A binder at this site had to cover exposed nonpolar side chains on neighbouring helices while also accommodating the charged residues around them and the polar backbone of an adjoining loop. The target was an HTH luxR-type domain-containing protein from Gordonibacter, and the binder was a nanobody.

Target sequence: MSSKPSGEPKRADTPWRRTCRGIAELYKLSPRETEIFFLIAKGRNAEYVQQKLVISMHTAKTHIANIYHKLGVHSSQEMLSLIEMFREEDIKSQKQD

Starting nanobody: EVQLVESGGGLVQAGGSLRLSCVASGISFLSSAMAWYRQPPGNERDWVATIHGDVTRYADSVKGRFTVSRDNAKNTLYLQMNSLEPEDTATYYCWDYYRNIWGQGTLVTVSS

Here is the predicted structure of the unmutated complex.
Amino acid sequence: MSSKPSGEPKRADTPWRRTCRGIAELYKLSPRETEIFFLIAKGRNAEYVQQKLVISMHTAKTHIANIYHKLGVHSSQEMLSLIEMFREEDIKSQKQD
Amino acid sequence: EVQLVESGGGLVQAGGSLRLSCVASGISFLSSAMAWYRQPPGNERDWVATIHGDVTRYADSVKGRFTVSRDNAKNTLYLQMNSLEPEDTATYYCWDYYRNIWGQGTLVTVSS
């Protein structure tokens, strides 16, 4: 019987999630906004956010609008383009090292 | 056609400073997402700095020495380069992310 203590290793962020975390910090998203940002950055809609976080649809949409405002984007497509731009920059910076 | 034109490159000794400019022609404003890239001789084009609205980002190799900024009244993007090192030798390009256009480049040579 194996009785060695085994903690699951903490999951490392995927490159996409690491980029999103950096954006959240740079654009000063609140902890709640950051949580929601990770969901919509994966393509989840307001209904998913409402159900996942157990909040009203109005609250979910308000947070999403505030996230867009802080990011300086006007649509999910612009938000995804911003993430992709930062992702490509992260890749380029790592290759220089 | 819309063009980006970089200027301000030249030969400078290590420790020196240069300010690069990027001006758009054929349009009245730069997009909100602009970047500087550089291509060292014989190498790939590398990211240097980005400005999106008021948010700036820098590659680790230039952080603290380079500053990206814009002057909306002059429709001009700037890169202030201080404490230059020979490793900064490259052709520098500005890039308009949303229009997906590059400038022609301006050569910066840093001698030791």

Every structure and outcome here was computed, with a structure prediction's rating of the interface standing in for an experiment. Numbering runs sequentially along each chain and follows no antibody scheme.

In the starting model, the binder's CDR2 loop lay across the target's Leu26, Tyr27, Leu82 and Phe86 and reached its acidic Glu89 and Asp90. CDR1 and CDR3 both met target Met85, while Trp47 in the binder's framework hydrogen-bonded to target Glu89. Each round was made from, and compared with, the working design, meaning the best one so far.

Round 1 made the replacement His52Arg in CDR2, where the histidine hydrogen-bonded to target Tyr27 and rested against both Tyr27 and Leu82. The variant underperformed in silico. It could not be placed reliably on the target, so its contacts were unknown. A long, charged side chain may have been a poor substitute for a compact ring in this partly nonpolar spot.

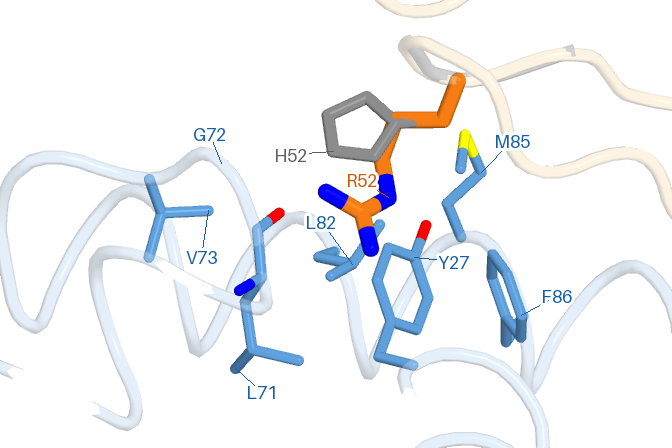
His52Arg overlaid on the earlier pose near target Tyr27 and Leu82, with the old side chain in gray, the new one in orange and target residues in blue. The close-ups each come from a single predicted structure, whose polar contacts are dashed; the text follows the consensus of the predictions, so the two can differ.

Round 2 changed the next CDR2 position with Gly53Arg. The glycine had made no consistent contact with the target. Predicted affinity was much higher, and the variant became the working design. The arginine lay against Gly72 in the target's loop, just past the end of a helix. Helix ends of this kind expose backbone carbonyls, which may have welcomed a positive side chain long enough to reach them.

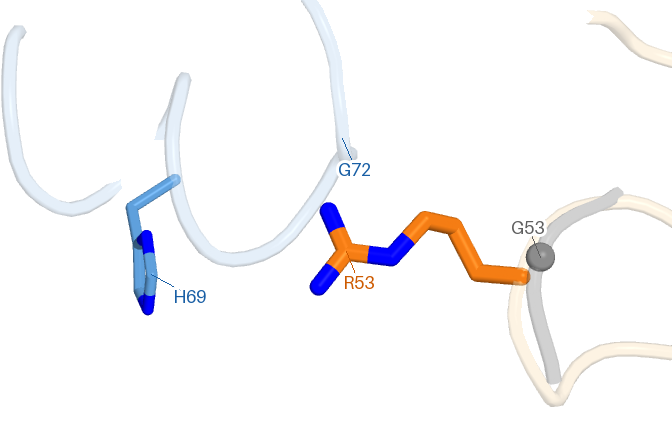
Gly53Arg beside target His69 and Gly72.

Round 3 combined Thr50Tyr and Arg53Met in CDR2. The threonine had touched target Met85 and hydrogen-bonded to Glu89, and the arginine had met target Gly72. The modelled interaction got much weaker, and no dependable pose emerged. Extra bulk at position 50 or the lost charge at 53 could have been responsible, but the pair could not be separated.

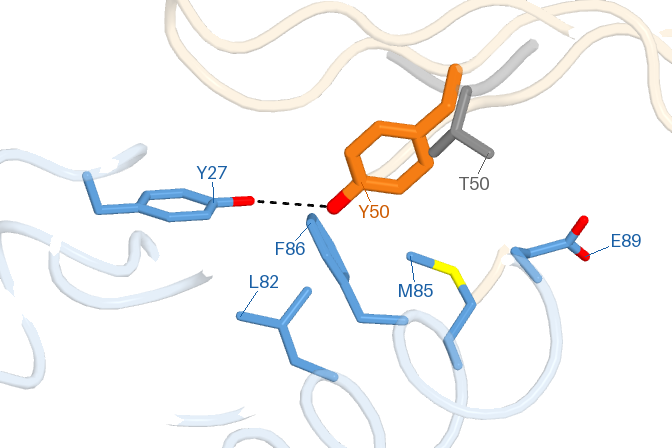
Thr50Tyr among target Leu82, Met85, Phe86 and Glu89.

In round 4, Val55Phe replaced a CDR2 valine that sat against target Leu26 and Tyr27. This was predicted to destabilize the complex severely. The binder's position became uncertain. Although phenylalanine kept the site nonpolar, its ring was probably too large for the space beside the target helix.

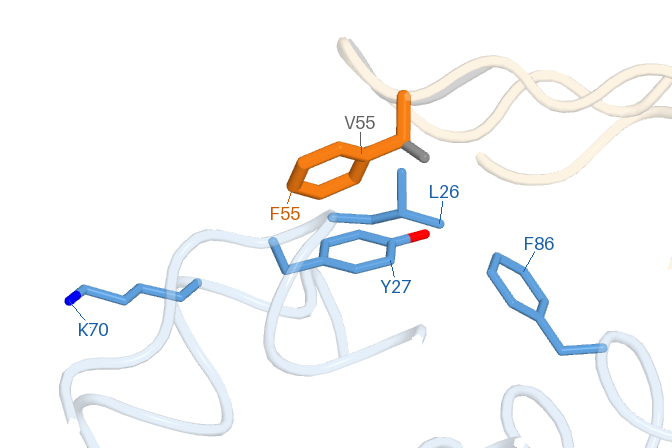
Val55Phe superimposed on the earlier pose, with target Leu26, Tyr27, Lys70 and Phe86.

Round 5 paired Arg53Tyr with Arg57Lys. Binder Arg53 had touched target Gly72, while Arg57, also in CDR2, had leaned on target Leu26 and Phe86 and formed salt bridges with Glu89 and Asp90. Predicted affinity was far lower, with no trustworthy arrangement to inspect. Lysine retains the charge but lacks arginine's broad, forked tip, so it may have spanned the two acids poorly. The tyrosine could equally have contributed.

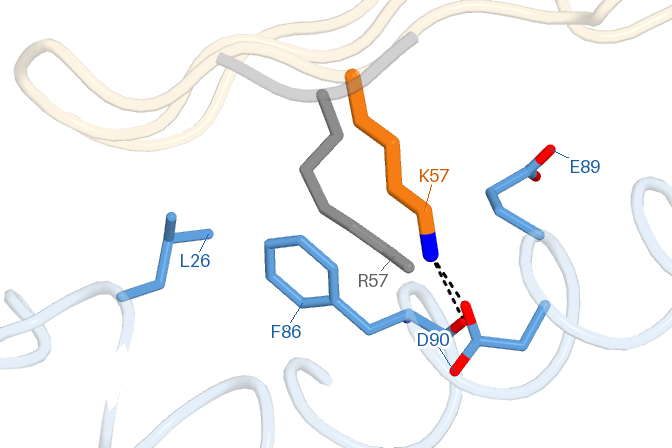
Arg57Lys with target Leu26, Phe86, Glu89 and Asp90.

Round 6 tried Arg57Tyr at the same salt-bridging position, together with Tyr97Val in CDR3. Binder Tyr97 had contacted target Ser81 and Met85 and hydrogen-bonded to the Ser81 backbone. The variant underperformed by a wide margin in silico and found no settled placement. Neither new side chain could reproduce the polar bonds of the old one, which offered a plausible explanation.

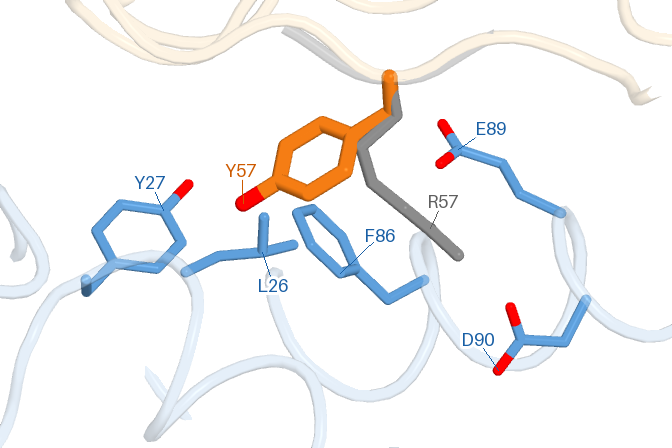
Arg57Tyr laid onto the earlier pose near target Phe86, Glu89 and Asp90.

Round 7 introduced His52Leu. In the working design, the histidine touched target Tyr27, Gly72 and Leu82 and kept its hydrogen bond to Tyr27. The modelled interaction weakened sharply, leaving no pose reliable enough to read. Since both a charged and a nonpolar replacement had lost ground, the site seemed to favor histidine's combination of a flat ring and hydrogen bonding.

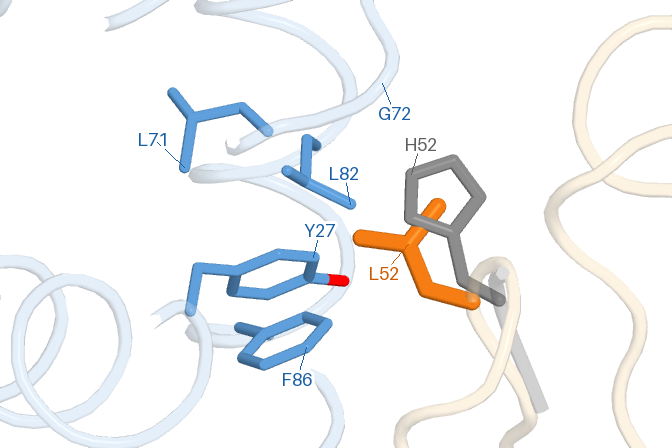
His52Leu overlaid on the earlier pose among target Tyr27, Gly72 and Leu82.

Round 8 altered CDR3 with Tyr97Asp and Tyr98Phe. The first tyrosine had lain on target Ser81 and Met85, bonding to the Ser81 backbone, and the second had only grazed target Val73, Glu78, Ser81 and Leu82. The pair greatly outperformed the working design in silico, and both replacements were carried forward with Arg53. Binder Asp97 still touched Ser81 and Met85, without the hydrogen bond, and Phe98 settled against Val73, Glu78 and Leu82. Elsewhere, binder His52 gained a hydrogen bond to the backbone of target Gly72, while Trp47 lost touch with target Ser93 and Arg57 with target Leu26. Removing the hydroxyl at 98 may have let the ring sit closer to nonpolar surface, though neither replacement was tested alone.

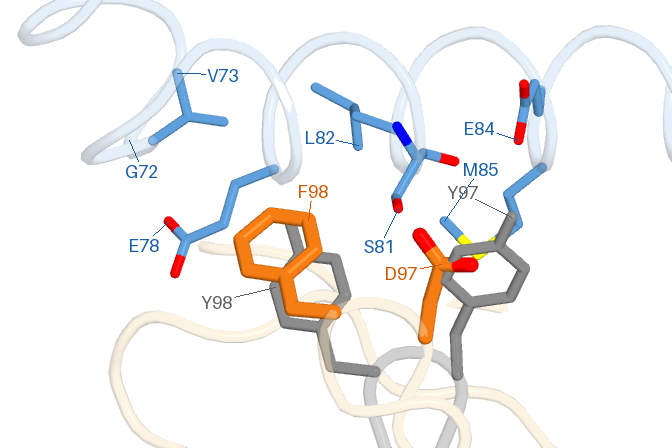
Tyr97Asp and Tyr98Phe with target Val73, Glu78, Ser81, Leu82 and Met85.

Round 9 made Arg53Asn and Asp97Tyr. By now the arginine hydrogen-bonded to the backbone of target His69 as well as touching Gly72, and the aspartate met target Ser81 and Met85. Predicted affinity was lower. The asparagine merely brushed target Leu71 and Gly72, and the restored tyrosine contacted Met85 alone. Binder Phe98 picked up target Ser81, but binder Asp60 came close to the target's own Asp97, a like charge. Asparagine's short reach was a likely cost, possibly compounded by that repulsion or by the tyrosine.

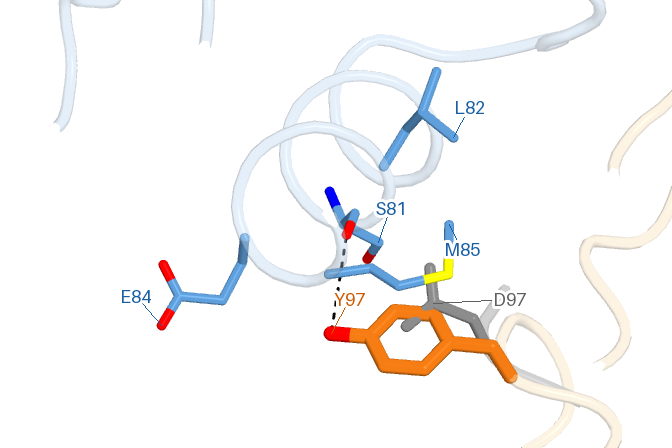
Asp97Tyr beside target Ser81, Leu82, Glu84 and Met85.

Round 10 joined Ser31Gly in CDR1 to Arg57Lys. The serine had skimmed target Gly72 and His74, and the arginine had rested on target Phe86 while pairing with Glu89 and Asp90. Together they were predicted to destabilize the complex greatly, and the geometry was left unresolved. Lysine at 57 had now appeared in two large losses with different partners, which cast suspicion on it without isolating it.

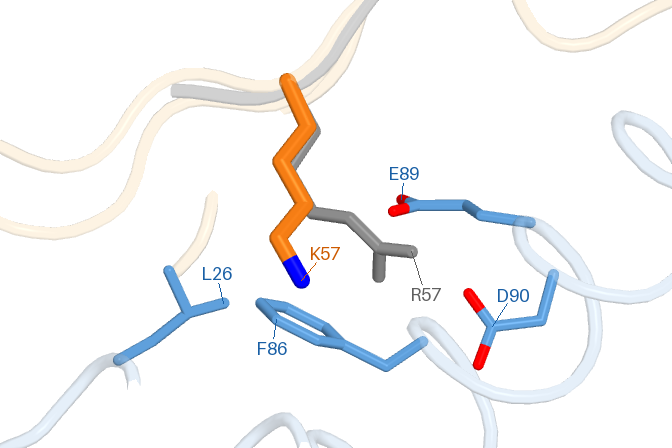
Arg57Lys superimposed on the earlier pose near target Phe86, Glu89 and Asp90.

Round 11 tested Thr50Tyr with Arg53Lys. The threonine had touched target Met85 and hydrogen-bonded to Glu89, and the arginine had engaged target His69 and Gly72. The modelled interaction became far weaker. The tyrosine reached target Leu82, Met85 and Phe86 but gave up the Glu89 bond, while the lysine kept Gly72 and bonded to the backbones of target His69 and Lys70. Binder Ala33 and Asp97 both lost target Met85, and Trp47 traded target Lys92 for Met85. The large ring may have displaced its neighbours, although a cost from the lysine could not be excluded.

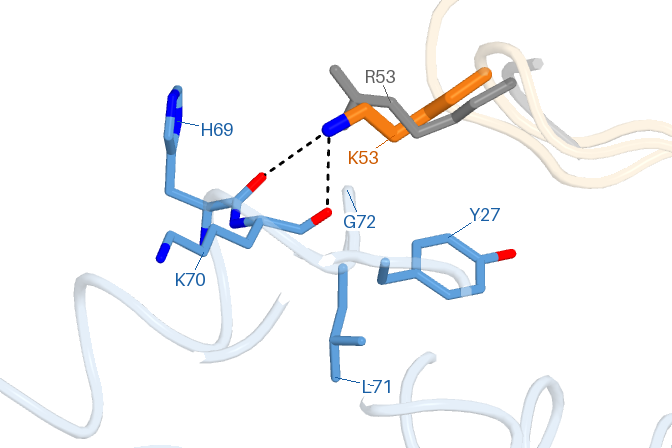
Arg53Lys with target His69, Lys70 and Gly72.

Round 12 consisted of Leu30Ile, at a CDR1 position with no lasting target contact. The variant underperformed heavily in silico and could not be docked with any certainty. The contacts did not explain this. Branching nearer the backbone might have changed the loop's shape.

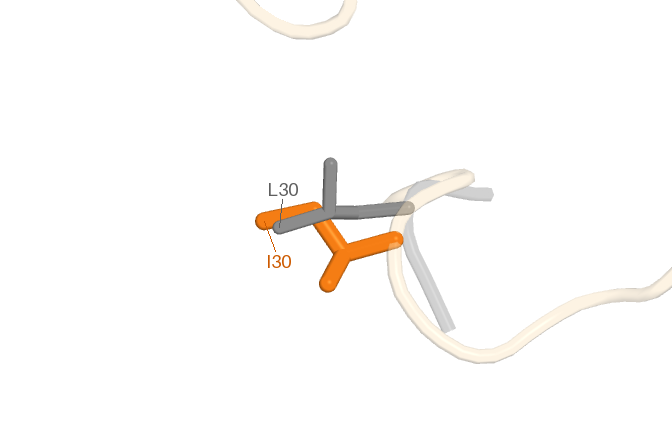
Leu30Ile laid onto the earlier pose, with no target residue close enough to be drawn.

Round 13 brought Ala33Leu in CDR1 and Asp97Lys in CDR3. The alanine had touched target Met85, and the aspartate both Ser81 and Met85. Predicted affinity was higher, and this became the working design. The leucine extended to target Leu82 while keeping Met85, and the lysine retained the aspartate's contacts and added a salt bridge to target Glu84. Binder Phe98 exchanged target Leu82 for Ser81, and Thr50 lost its contact with Met85. Fuller nonpolar packing and a complementary charge probably helped, in unknown proportions.

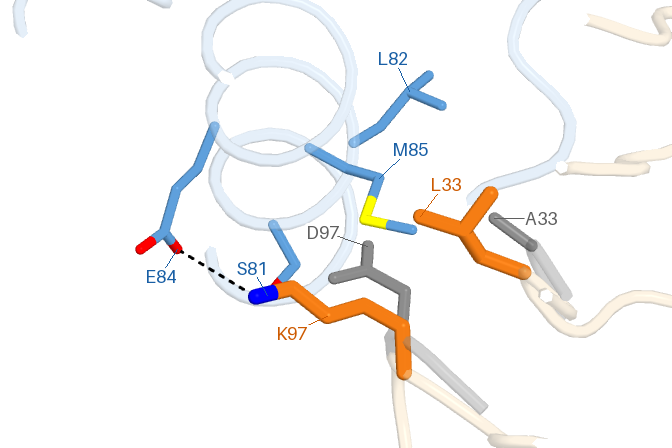
Asp97Lys and Ala33Leu with target Ser81, Leu82, Glu84 and Met85.

In round 14, the replacements were Phe29Ile and Val55Ile. The CDR1 phenylalanine had no regular partner on the target, whereas the valine touched target Leu26, Tyr27 and Phe86. Predicted affinity was essentially unchanged, and neither replacement was kept. Binder Ile29 stayed out of the interface, and Ile55 held Leu26 and Tyr27 but not Phe86. Position 55 apparently tolerated a slightly larger branched side chain, in contrast to the earlier aromatic ring.

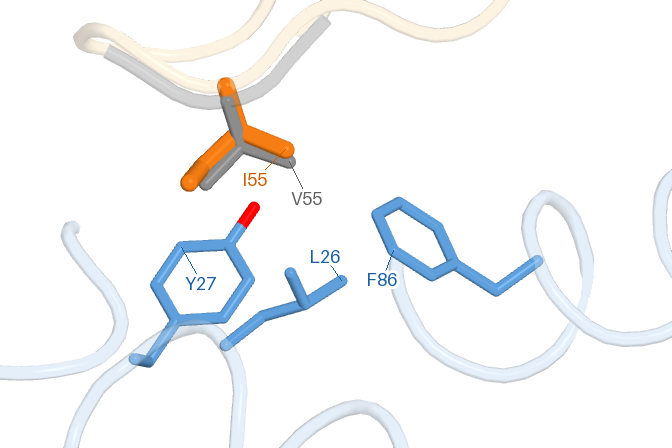
Val55Ile against target Leu26, Tyr27 and Phe86.

Round 15 combined Leu33Phe and Arg53Lys. The leucine had covered target Leu82 and Met85, and the arginine had bonded to the backbone of target His69 and touched Gly72. The modelled interaction was much weaker. The phenylalanine added target Phe86, and the lysine again added a backbone bond to target Lys70, but binder His52 lost Leu82. The ring may have crowded that histidine, or lysine may have suited the loop less well than its bonds suggested.

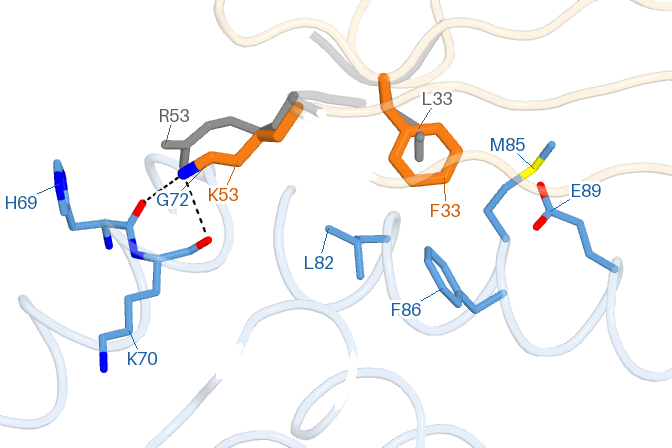
Arg53Lys and Leu33Phe with target His69, Lys70, Gly72, Leu82, Met85 and Phe86.

Round 16 put Arg53Lys alongside Arg57Ser. The first arginine had engaged target His69 and Gly72, and the second target Phe86, Glu89 and Asp90. Predicted affinity fell steeply, and no credible pose was obtained. Serine is short and uncharged, so loss of the salt bridges was a likely cause, though every variant with lysine at 53 had also fared poorly.

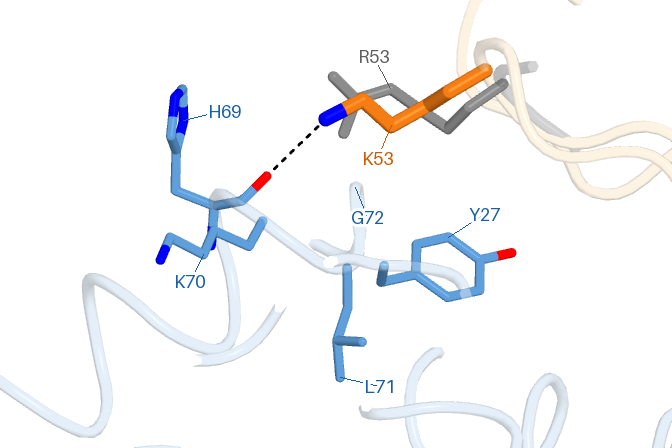
Arg53Lys near target Tyr27, His69, Lys70 and Gly72.

The best design overall came from round 13 and carried Ala33Leu, Gly53Arg, Tyr97Lys and Tyr98Phe relative to the start. It far outperformed the starting nanobody in silico, and its interface was predicted with confidence.

Final nanobody: EVQLVESGGGLVQAGGSLRLSCVASGISFLSSLMAWYRQPPGNERDWVATIHRDVTRYADSVKGRFTVSRDNAKNTLYLQMNSLEPEDTATYYCWDKFRNIWGQGTLVTVSS

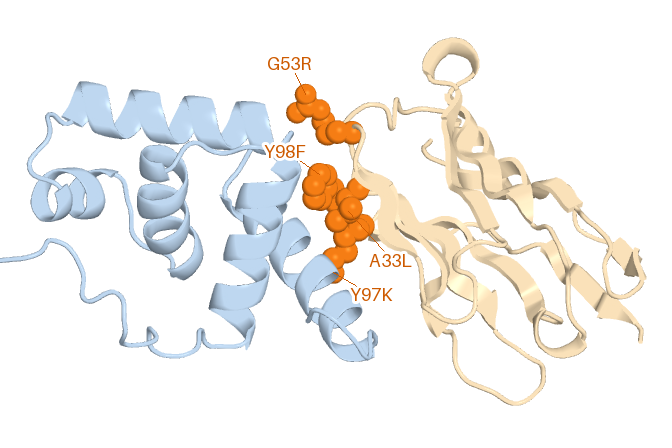
The whole final complex, with the target in pale blue, the binder in pale orange and side chains that differ from the start as orange spheres.

Taken together, the predictions favored a binder anchored through CDR2. That meant histidine at 52 for target Tyr27 and Gly72, arginine at 53 for the backbone around target His69, and arginine at 57 for target Glu89 and Asp90. A modest branched side chain suited position 55, and binder Thr50 and Trp47 supplied hydrogen bonds to target Glu89. Binder Leu33, Tyr37 and Trp95 covered target Met85, with Lys97 facing target Glu84 and Phe98 against target Val73, although the preferences at 33, 50, 57, 97 and 98 rested on paired replacements. The predictions argued against large aromatic rings at 33, 50 and 55, against exchanging His52 or either arginine (even for lysine), and against assuming that a residue outside the interface, such as binder Leu30, was free to change.